The binder covers a mostly helical surface of its target, a head-tail connector protein from Clostridium, where aromatic and aliphatic side chains lie among polar and charged ones. All structures and binding effects described here are predicted by computation, and none comes from experiment.

The target sequence is: MNVANLITVNEAKEWLNLDYDEDNFTFLMQVAYDAVVDSIDNIEEKLKSAKFKRKLKLCVLNTLVNMHDDKGVSTDKKEQYKYINQSMMLQLQYGTYSETDA

The starting design, a 79-residue minibinder, is: SSLLSRKERRKERRKERAERMFKRLVKAGISKKQARRAVAFLEEDDEDDDDEDDDDLEELEEFIFAFLMKTKRRQRRRQ

Folding the sequences together gives this model.
Amino acid sequence: MNVANLITVNEAKEWLNLDYDEDNFTFLMQVAYDAVVDSIDNIEEKLKSAKFKRKLKLCVLNTLVNMHDDKGVSTDKKEQYKYINQSMMLQLQYGTYSETDA
Amino acid sequence: SSLLSRKERRKERRKERAERMFKRLVKAGISKKQARRAVAFLEEDDEDDDDEDDDDLEELEEFIFAFLMKTKRRQRRRQ
């Protein structure tokens, strides 16, 4: 799933207090999203939960700021995993989520 | 009678949490703009009252607090 369905580029820039363009920012957003989502079982069903999406959004934003601070993101998934808050990852993986309809 | 409906009680609790979180963030030095964004984010999915409990919201608030303190340090370093 594309990260833009969870977090827009402008929204992420506002959260990180970025007032300038960086050529790789959108790429980094997708890298952060993929790093988090790749480790979560049953992602399609969990995405139906508003509680899950809120936690996922924060986890991705936190991962993004950590990667952005390091200015050098590896394509090695083991290295990418170091940027992810493990307490939040455990909540995303093992938390209780039910479908939310409006 | 004195009983509030379940919806009214939940809305009041969320309003109180939002006010506390806003004050906490501003007291910690987070800009009012960012504090308002954080509170609005916490209220985005308030339609779904059966999926959330107070413990989940508290964890989310603590995570947001730590995240915003980190972004505040980043902004200071750039200046």

At the start, the binder's second helix lies against target Glu14, Trp15 and Arg54. Its third helix runs across target Leu58, Asn62, Val65 and Leu16, and an acidic loop joins these two helices. Each mutant is built on the current lead, initially the starting design, and compared with it.

What does Phe67Ile do in the binder's third helix? Predicted affinity rises, and the mutant becomes the current lead. The phenylalanine spreads over target Trp15, Leu16, Leu61, Asn62 and Val65, whereas the isoleucine rests against Leu58 and Asn62. Touching more residues is evidently no guarantee of a better fit. A compact, branched side chain may let the helix settle more comfortably, and binder Ala38 now reaches target Trp15.

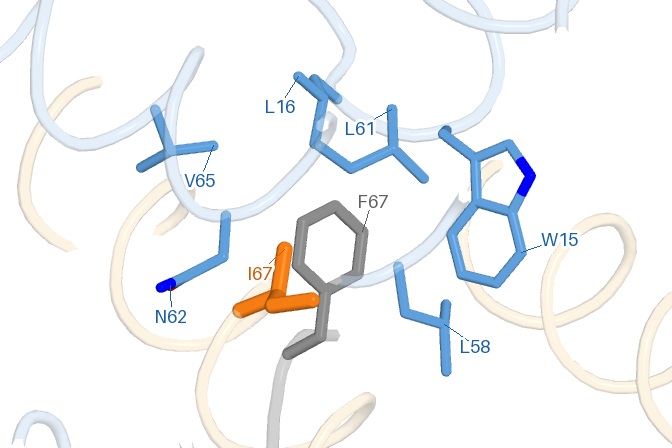
Phe67Ile is shown among target Trp15, Leu16, Leu58, Leu61, Asn62 and Val65, with the old side chain gray, the new one orange and the target's residues blue. The close-ups each come from a single predicted structure, whose polar contacts are dashed; the text follows the consensus of the predictions, so the two can differ.

How does Arg9Glu + Ala66Thr + Thr71Val fare? The modelled interface improves, and all three edits are carried forward. Binder position 9 has no steady target contact in either form, and position 66 trades contact with target Tyr81 for a slight brush with Asn62. Val71 keeps the threonine's contact with target Leu16 and adds Asn17. Replacing a hydroxyl with a methyl plausibly suits the neighboring leucine, though no edit here can be credited separately.

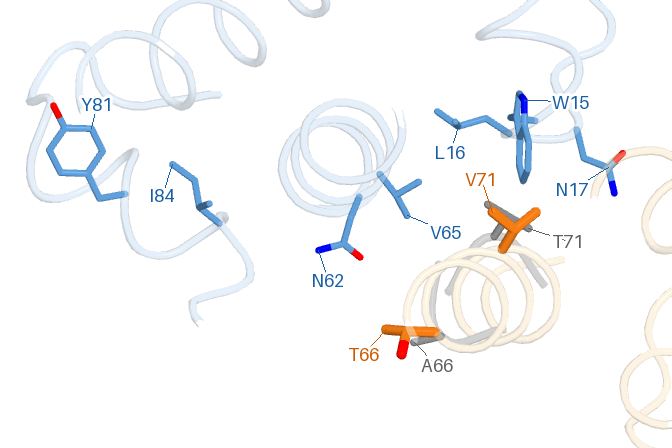
Thr71Val and Ala66Thr are shown near target Leu16, Asn17, Asn62, Val65 and Tyr81.

What happens with Gln34Met, in the second helix? The edit is predicted to weaken binding and is dropped. Binder Gln34 hydrogen-bonds to the backbone of target Trp15. Methionine can lean against that tryptophan but has no amide to supply the bond. Since this edit stands alone, it suggests that the polar link is worth more here than added nonpolar contact.

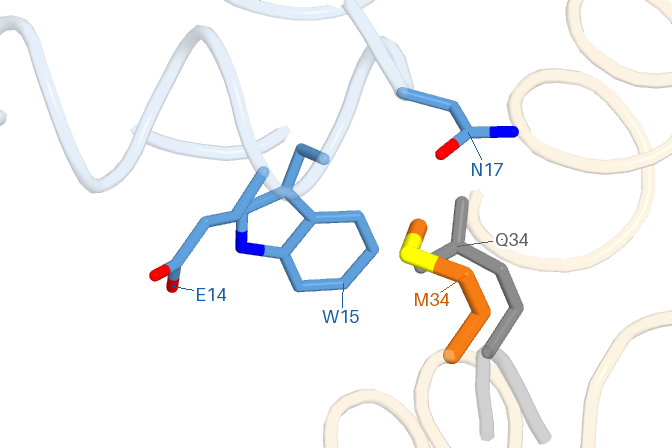
Gln34Met is shown beside target Glu14, Trp15 and Asn17.

What follows from Glu52Asp + Glu59Leu + Lys70Glu? Predicted affinity falls, so the current lead stays. The shorter Asp52 loses the binder's salt bridge to target Arg54. Leu59 lies against target Ser87, Met88 and Gln91, but gives up the glutamate's salt bridge to Lys55 and hydrogen bond to Gln91. Glu70 still touches target Val65 without the lysine's hydrogen bond to Asn66. Every edit removes a polar link, so the cost cannot be traced to one.

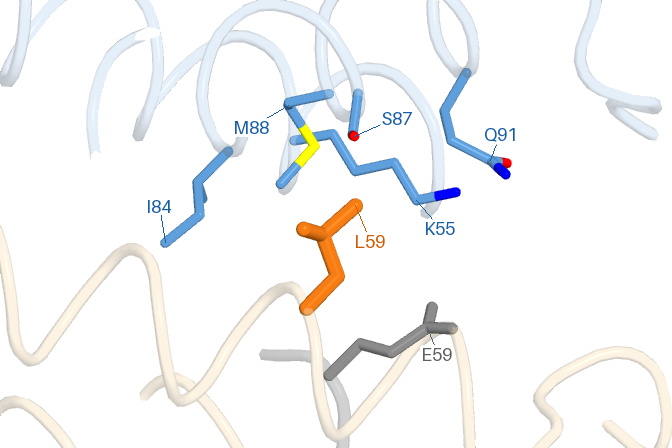
Glu59Leu is shown with target Lys55, Ser87, Met88 and Gln91.

How does the interface respond to Leu42Gln + Leu60Phe + Ile67Val? It deteriorates sharply in the model, and the edits are discarded. Binder position 42 loses its backbone hydrogen bond to target Arg54. Phe60 keeps the leucine's contacts with target Arg54 and Lys55 but not Leu58. Val67, a carbon shorter than isoleucine, also loses Leu58 and retains only Asn62. Leaving that target leucine less covered is a likely contributor.

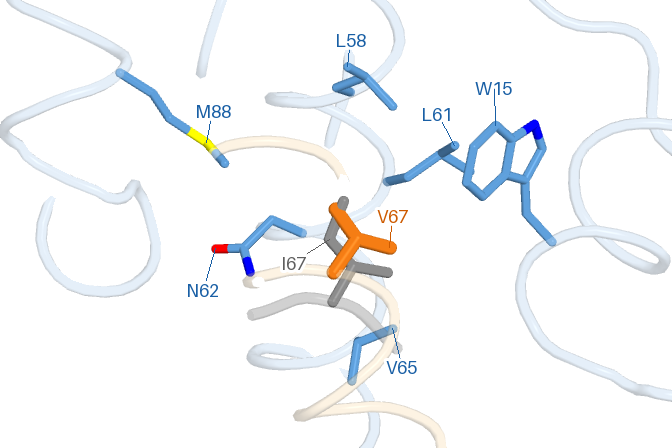
Ile67Val is shown near target Trp15, Leu58, Leu61, Asn62 and Val65.

What is the effect of Leu42Phe + Val71Met? The pair is predicted to be strongly deleterious and is not kept. Phe42 has no steady target contact, and the backbone hydrogen bond to target Arg54 again disappears. Met71 holds on to target Leu16 while exchanging Asn17 for Val65. Both replacements of binder Leu42 accompany large setbacks, which hints that it helps position the nearby backbone, but neither is tested alone.

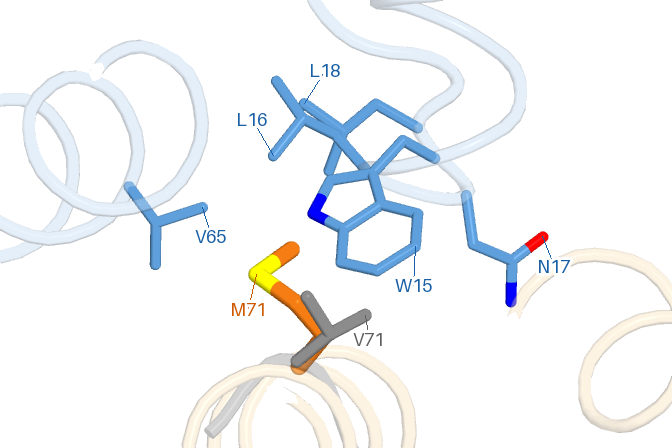
Val71Met is shown beside target Trp15, Leu16, Asn17 and Val65.

What does Asp51Asn + Glu52Ile do in the loop? It is predicted to be neutral, and the current lead is retained. Binder Asn51 loses the aspartate's hydrogen bond to target Ser98 and only grazes Lys51. Ile52 still lies along target Lys51 and Arg54, without a salt bridge. Those basic residues have long hydrocarbon stems, so nonpolar contact may serve about as well as an exposed charge pair.

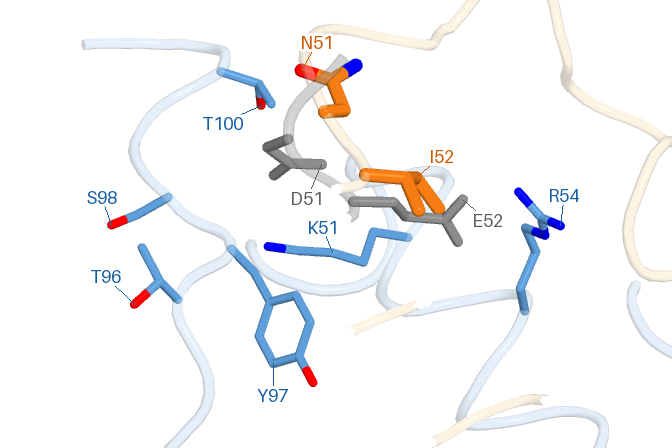
Glu52Ile and Asp51Asn are shown near target Lys51, Arg54 and Ser98.

Where does Asp46Glu + Leu60Asn + Gln75Asp take the design? The combination is predicted to strengthen binding and becomes the current lead. Binder position 46 has no steady target contact before or after. Asn60 gives up the leucine's contact with target Arg54, stays against Leu58 and forms a hydrogen bond to Lys55. Asp75 hydrogen-bonds to target Asn17, which the glutamine only skims in the previous lead. Short polar side chains seem well placed at both sites, although their contributions are not separated.

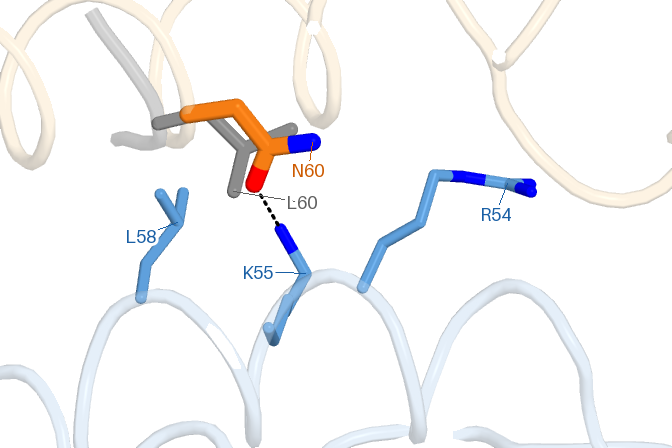
Leu60Asn is shown with target Arg54, Lys55 and Leu58.

What comes of Asn60Gln + Ile64Thr? Predicted affinity falls steeply, and neither edit survives. Binder Gln60 remains against target Leu58 but loses the hydrogen bond to Lys55, perhaps because the extra methylene displaces its amide. Thr64, smaller and more polar than isoleucine, keeps target Trp15 but no longer reaches Leu58. Either loss could matter, and binder Glu52 also slips from its close contact with target Lys51 and Arg54.

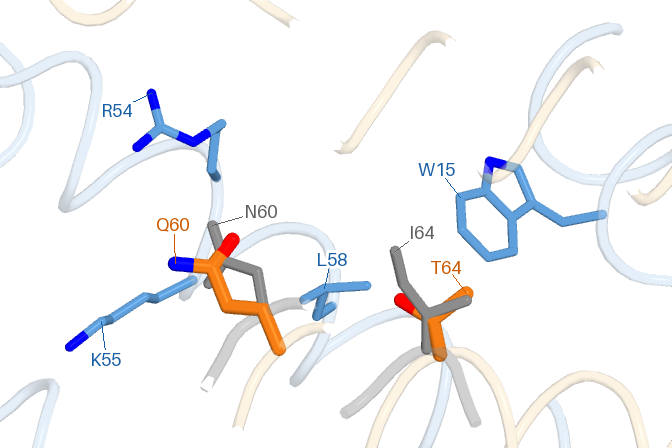
Asn60Gln and Ile64Thr are shown beside target Trp15, Arg54, Lys55 and Leu58.

How does Ala38Trp + Ile64Met + Val71Ile compare? The modelled interface deteriorates, leaving the current lead in place. Where the alanine hardly meets target Trp15, Trp38 touches it and Leu61 and hydrogen-bonds to the Trp15 backbone. Met64, however, loses target Trp15 and nearly loses Leu58, while Ile71 keeps the valine's partners, Leu16 and Val65. The salt bridge from binder Arg37 to target Glu14 also goes. The added bulk may disturb existing contacts more than it helps.

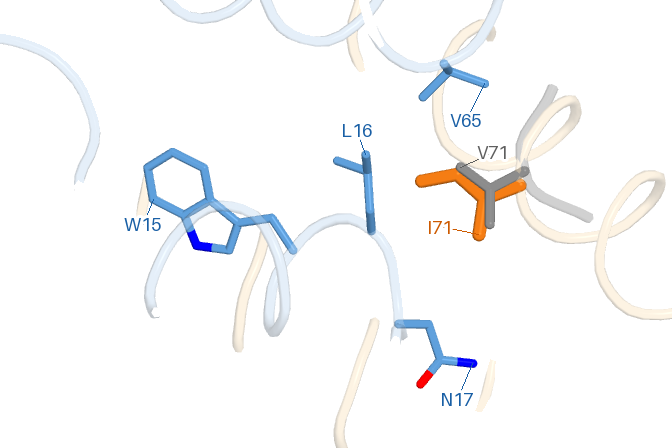
Val71Ile is shown near target Trp15, Leu16, Asn17 and Val65.

What happens with Asp49Glu + Glu52Met? Predicted affinity is essentially unchanged, and the edits are set aside. Binder Glu49 loses the aspartate's contact with target Ala50. Met52 stays against target Lys51 but leaves Arg54, salt bridge included. This is further evidence that the loop can do without that particular charge pair.

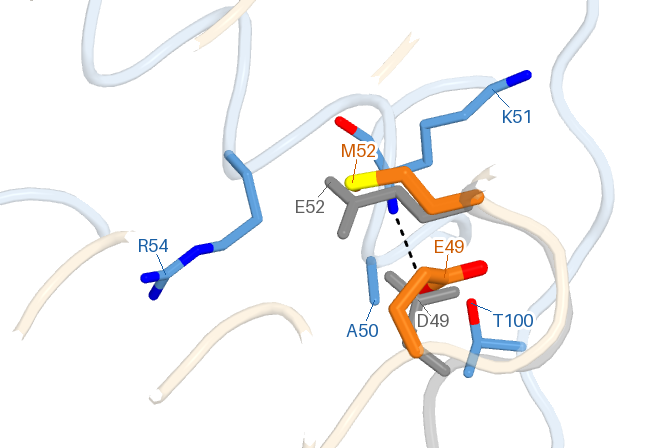
Glu52Met and Asp49Glu are shown with target Ala50, Lys51 and Arg54.

What does Asp51Asn do by itself? The edit is predicted to be neutral and is not adopted. In the current lead, binder Asp51 touches target Lys51, and the asparagine makes only glancing contact with it. Removing the charge while keeping a similar shape has no clear cost, suggesting that this loop position contributes little.

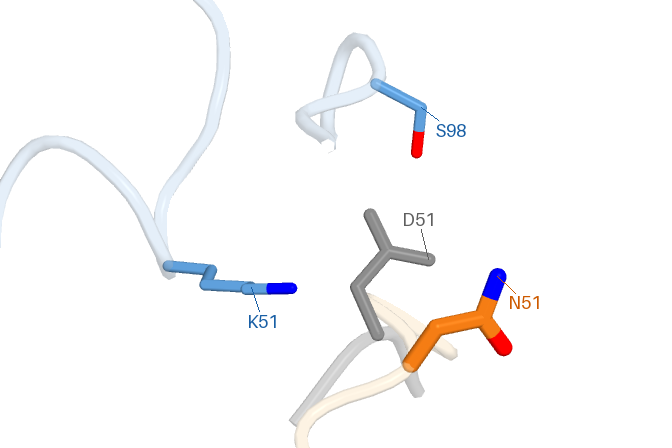
Asp51Asn is shown near target Lys51 and Ser98.

And what of Asp49Asn + Glu52Asp + Glu59Lys? This mutant is predicted to weaken binding and is dropped. Binder Asn49 leaves target Ala50, and Asp52 forms a salt bridge with Lys51 in place of Arg54. Lys59 still touches target Gln91, but loses the hydrogen bond to it and the salt bridge to Lys55. The charge reversal is a plausible cause beside a target lysine. Still, both replacements of Glu59 come with Glu52Asp, so their effects remain entangled.

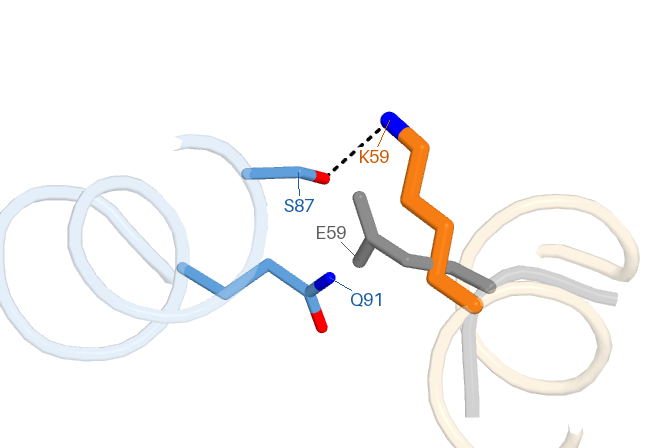
Glu59Lys is shown beside target Ser87 and Gln91, with the old binder laid onto the new pose.

What results from Asp48Glu + Phe63Tyr + Asp75Gly? The modelled interface deteriorates greatly, and the current lead stands. Binder position 48 shifts its faint contact from target Thr100 to Ala50 and Lys51. Tyr63 keeps target Leu58 and Met88, extends to Cys59 and Ile84, and hydrogen-bonds to Asn62 and Asn85. Gly75 loses the hydrogen bond to target Asn17. The tyrosine's gains do not explain the result. Burying its hydroxyl may be costly, or the flexible glycine may loosen the end of the helix.

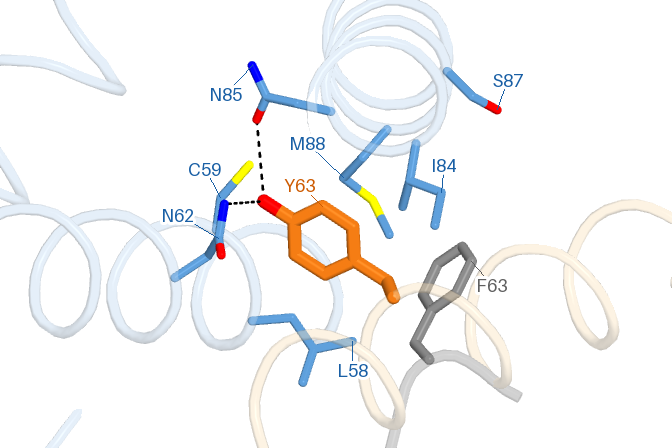
Phe63Tyr is shown among target Leu58, Cys59, Asn62, Ile84, Asn85 and Met88.

How does Phe63Met + Lys72His fare? The pair is predicted to be beneficial and becomes the current lead. Binder Met63 preserves the phenylalanine's contacts with target Leu58 and Met88 and also reaches Asn62 and Asn85. A flexible nonpolar chain may follow this surface better than a rigid ring. Position 72 has no steady target contact in either form, making the methionine the likelier contributor, though it is not isolated.

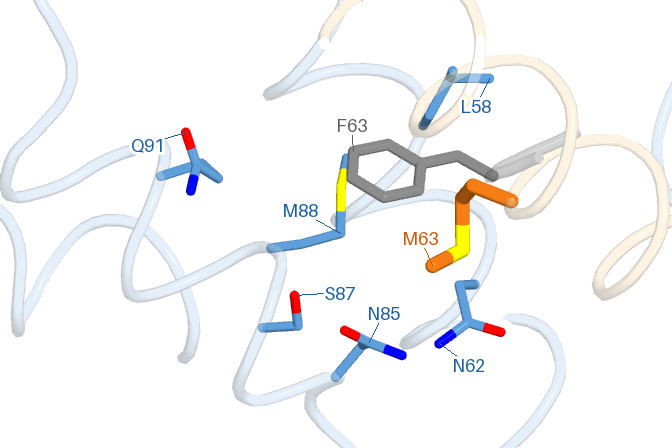
Phe63Met is shown with target Leu58, Asn62, Asn85 and Met88.

What does Leu3Ala do in the first helix? Predicted affinity holds about level, and the leucine stays. Neither side chain has steady contact with the target, which fits the outcome. Binder Asp49 loses contacts with target Ala50 and Lys51 without evident cost, again suggesting a forgiving loop.

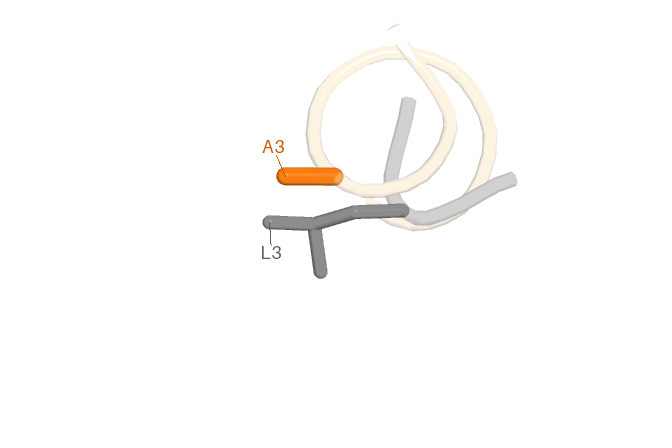
Leu3Ala is shown with the old binder laid onto the new pose and no target residue close enough to be drawn.

The best design overall is therefore the Phe63Met + Lys72His mutant, which also carries Arg9Glu, Asp46Glu, Leu60Asn, Ala66Thr, Phe67Ile, Thr71Val and Gln75Asp. Its interface is modelled with confidence, and its predicted binding is far better than that of the starting design.

Its sequence is: SSLLSRKEERKERRKERAERMFKRLVKAGISKKQARRAVAFLEEDEEDDDDEDDDDLEENEEMIFTILMKVHRRDRRRQ

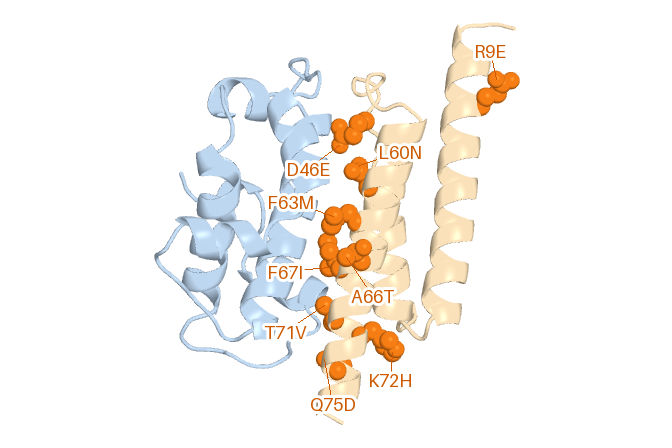
The whole final complex is shown with the target pale blue, the binder pale orange and the side chains that differ from the start as orange spheres.

For this target, the predictions favor a closely fitted nonpolar core over its Trp15, Leu16, Leu58 and Met88. The binder supplies this with Phe41, Leu68, a flexible Met63 and the branched Ile64, Ile67 and Val71. Isoleucine in place of phenylalanine at 67 has the most direct support, while the other substitutions come in groups.

Around that core, the predictions favor polar side chains of suitable reach. Binder Gln34 bonds to the target backbone at Glu14 and Trp15, Asn60 and Glu59 engage target Lys55, and Asp75 meets target Asn17. The acidic loop faces target Lys51 and Arg54 but tolerates several substitutions, including nonpolar ones at binder position 52.

The predictions argue against trading the Gln34 amide for methionine. More tentatively, they discourage replacing binder Leu42, removing the acid at 59, putting aspartate at 52 or glycine at 75, and enlarging 38 or 71. Above all, they favor keeping target Leu58 covered, since every mutant that withdraws a side chain from it is predicted to bind more weakly.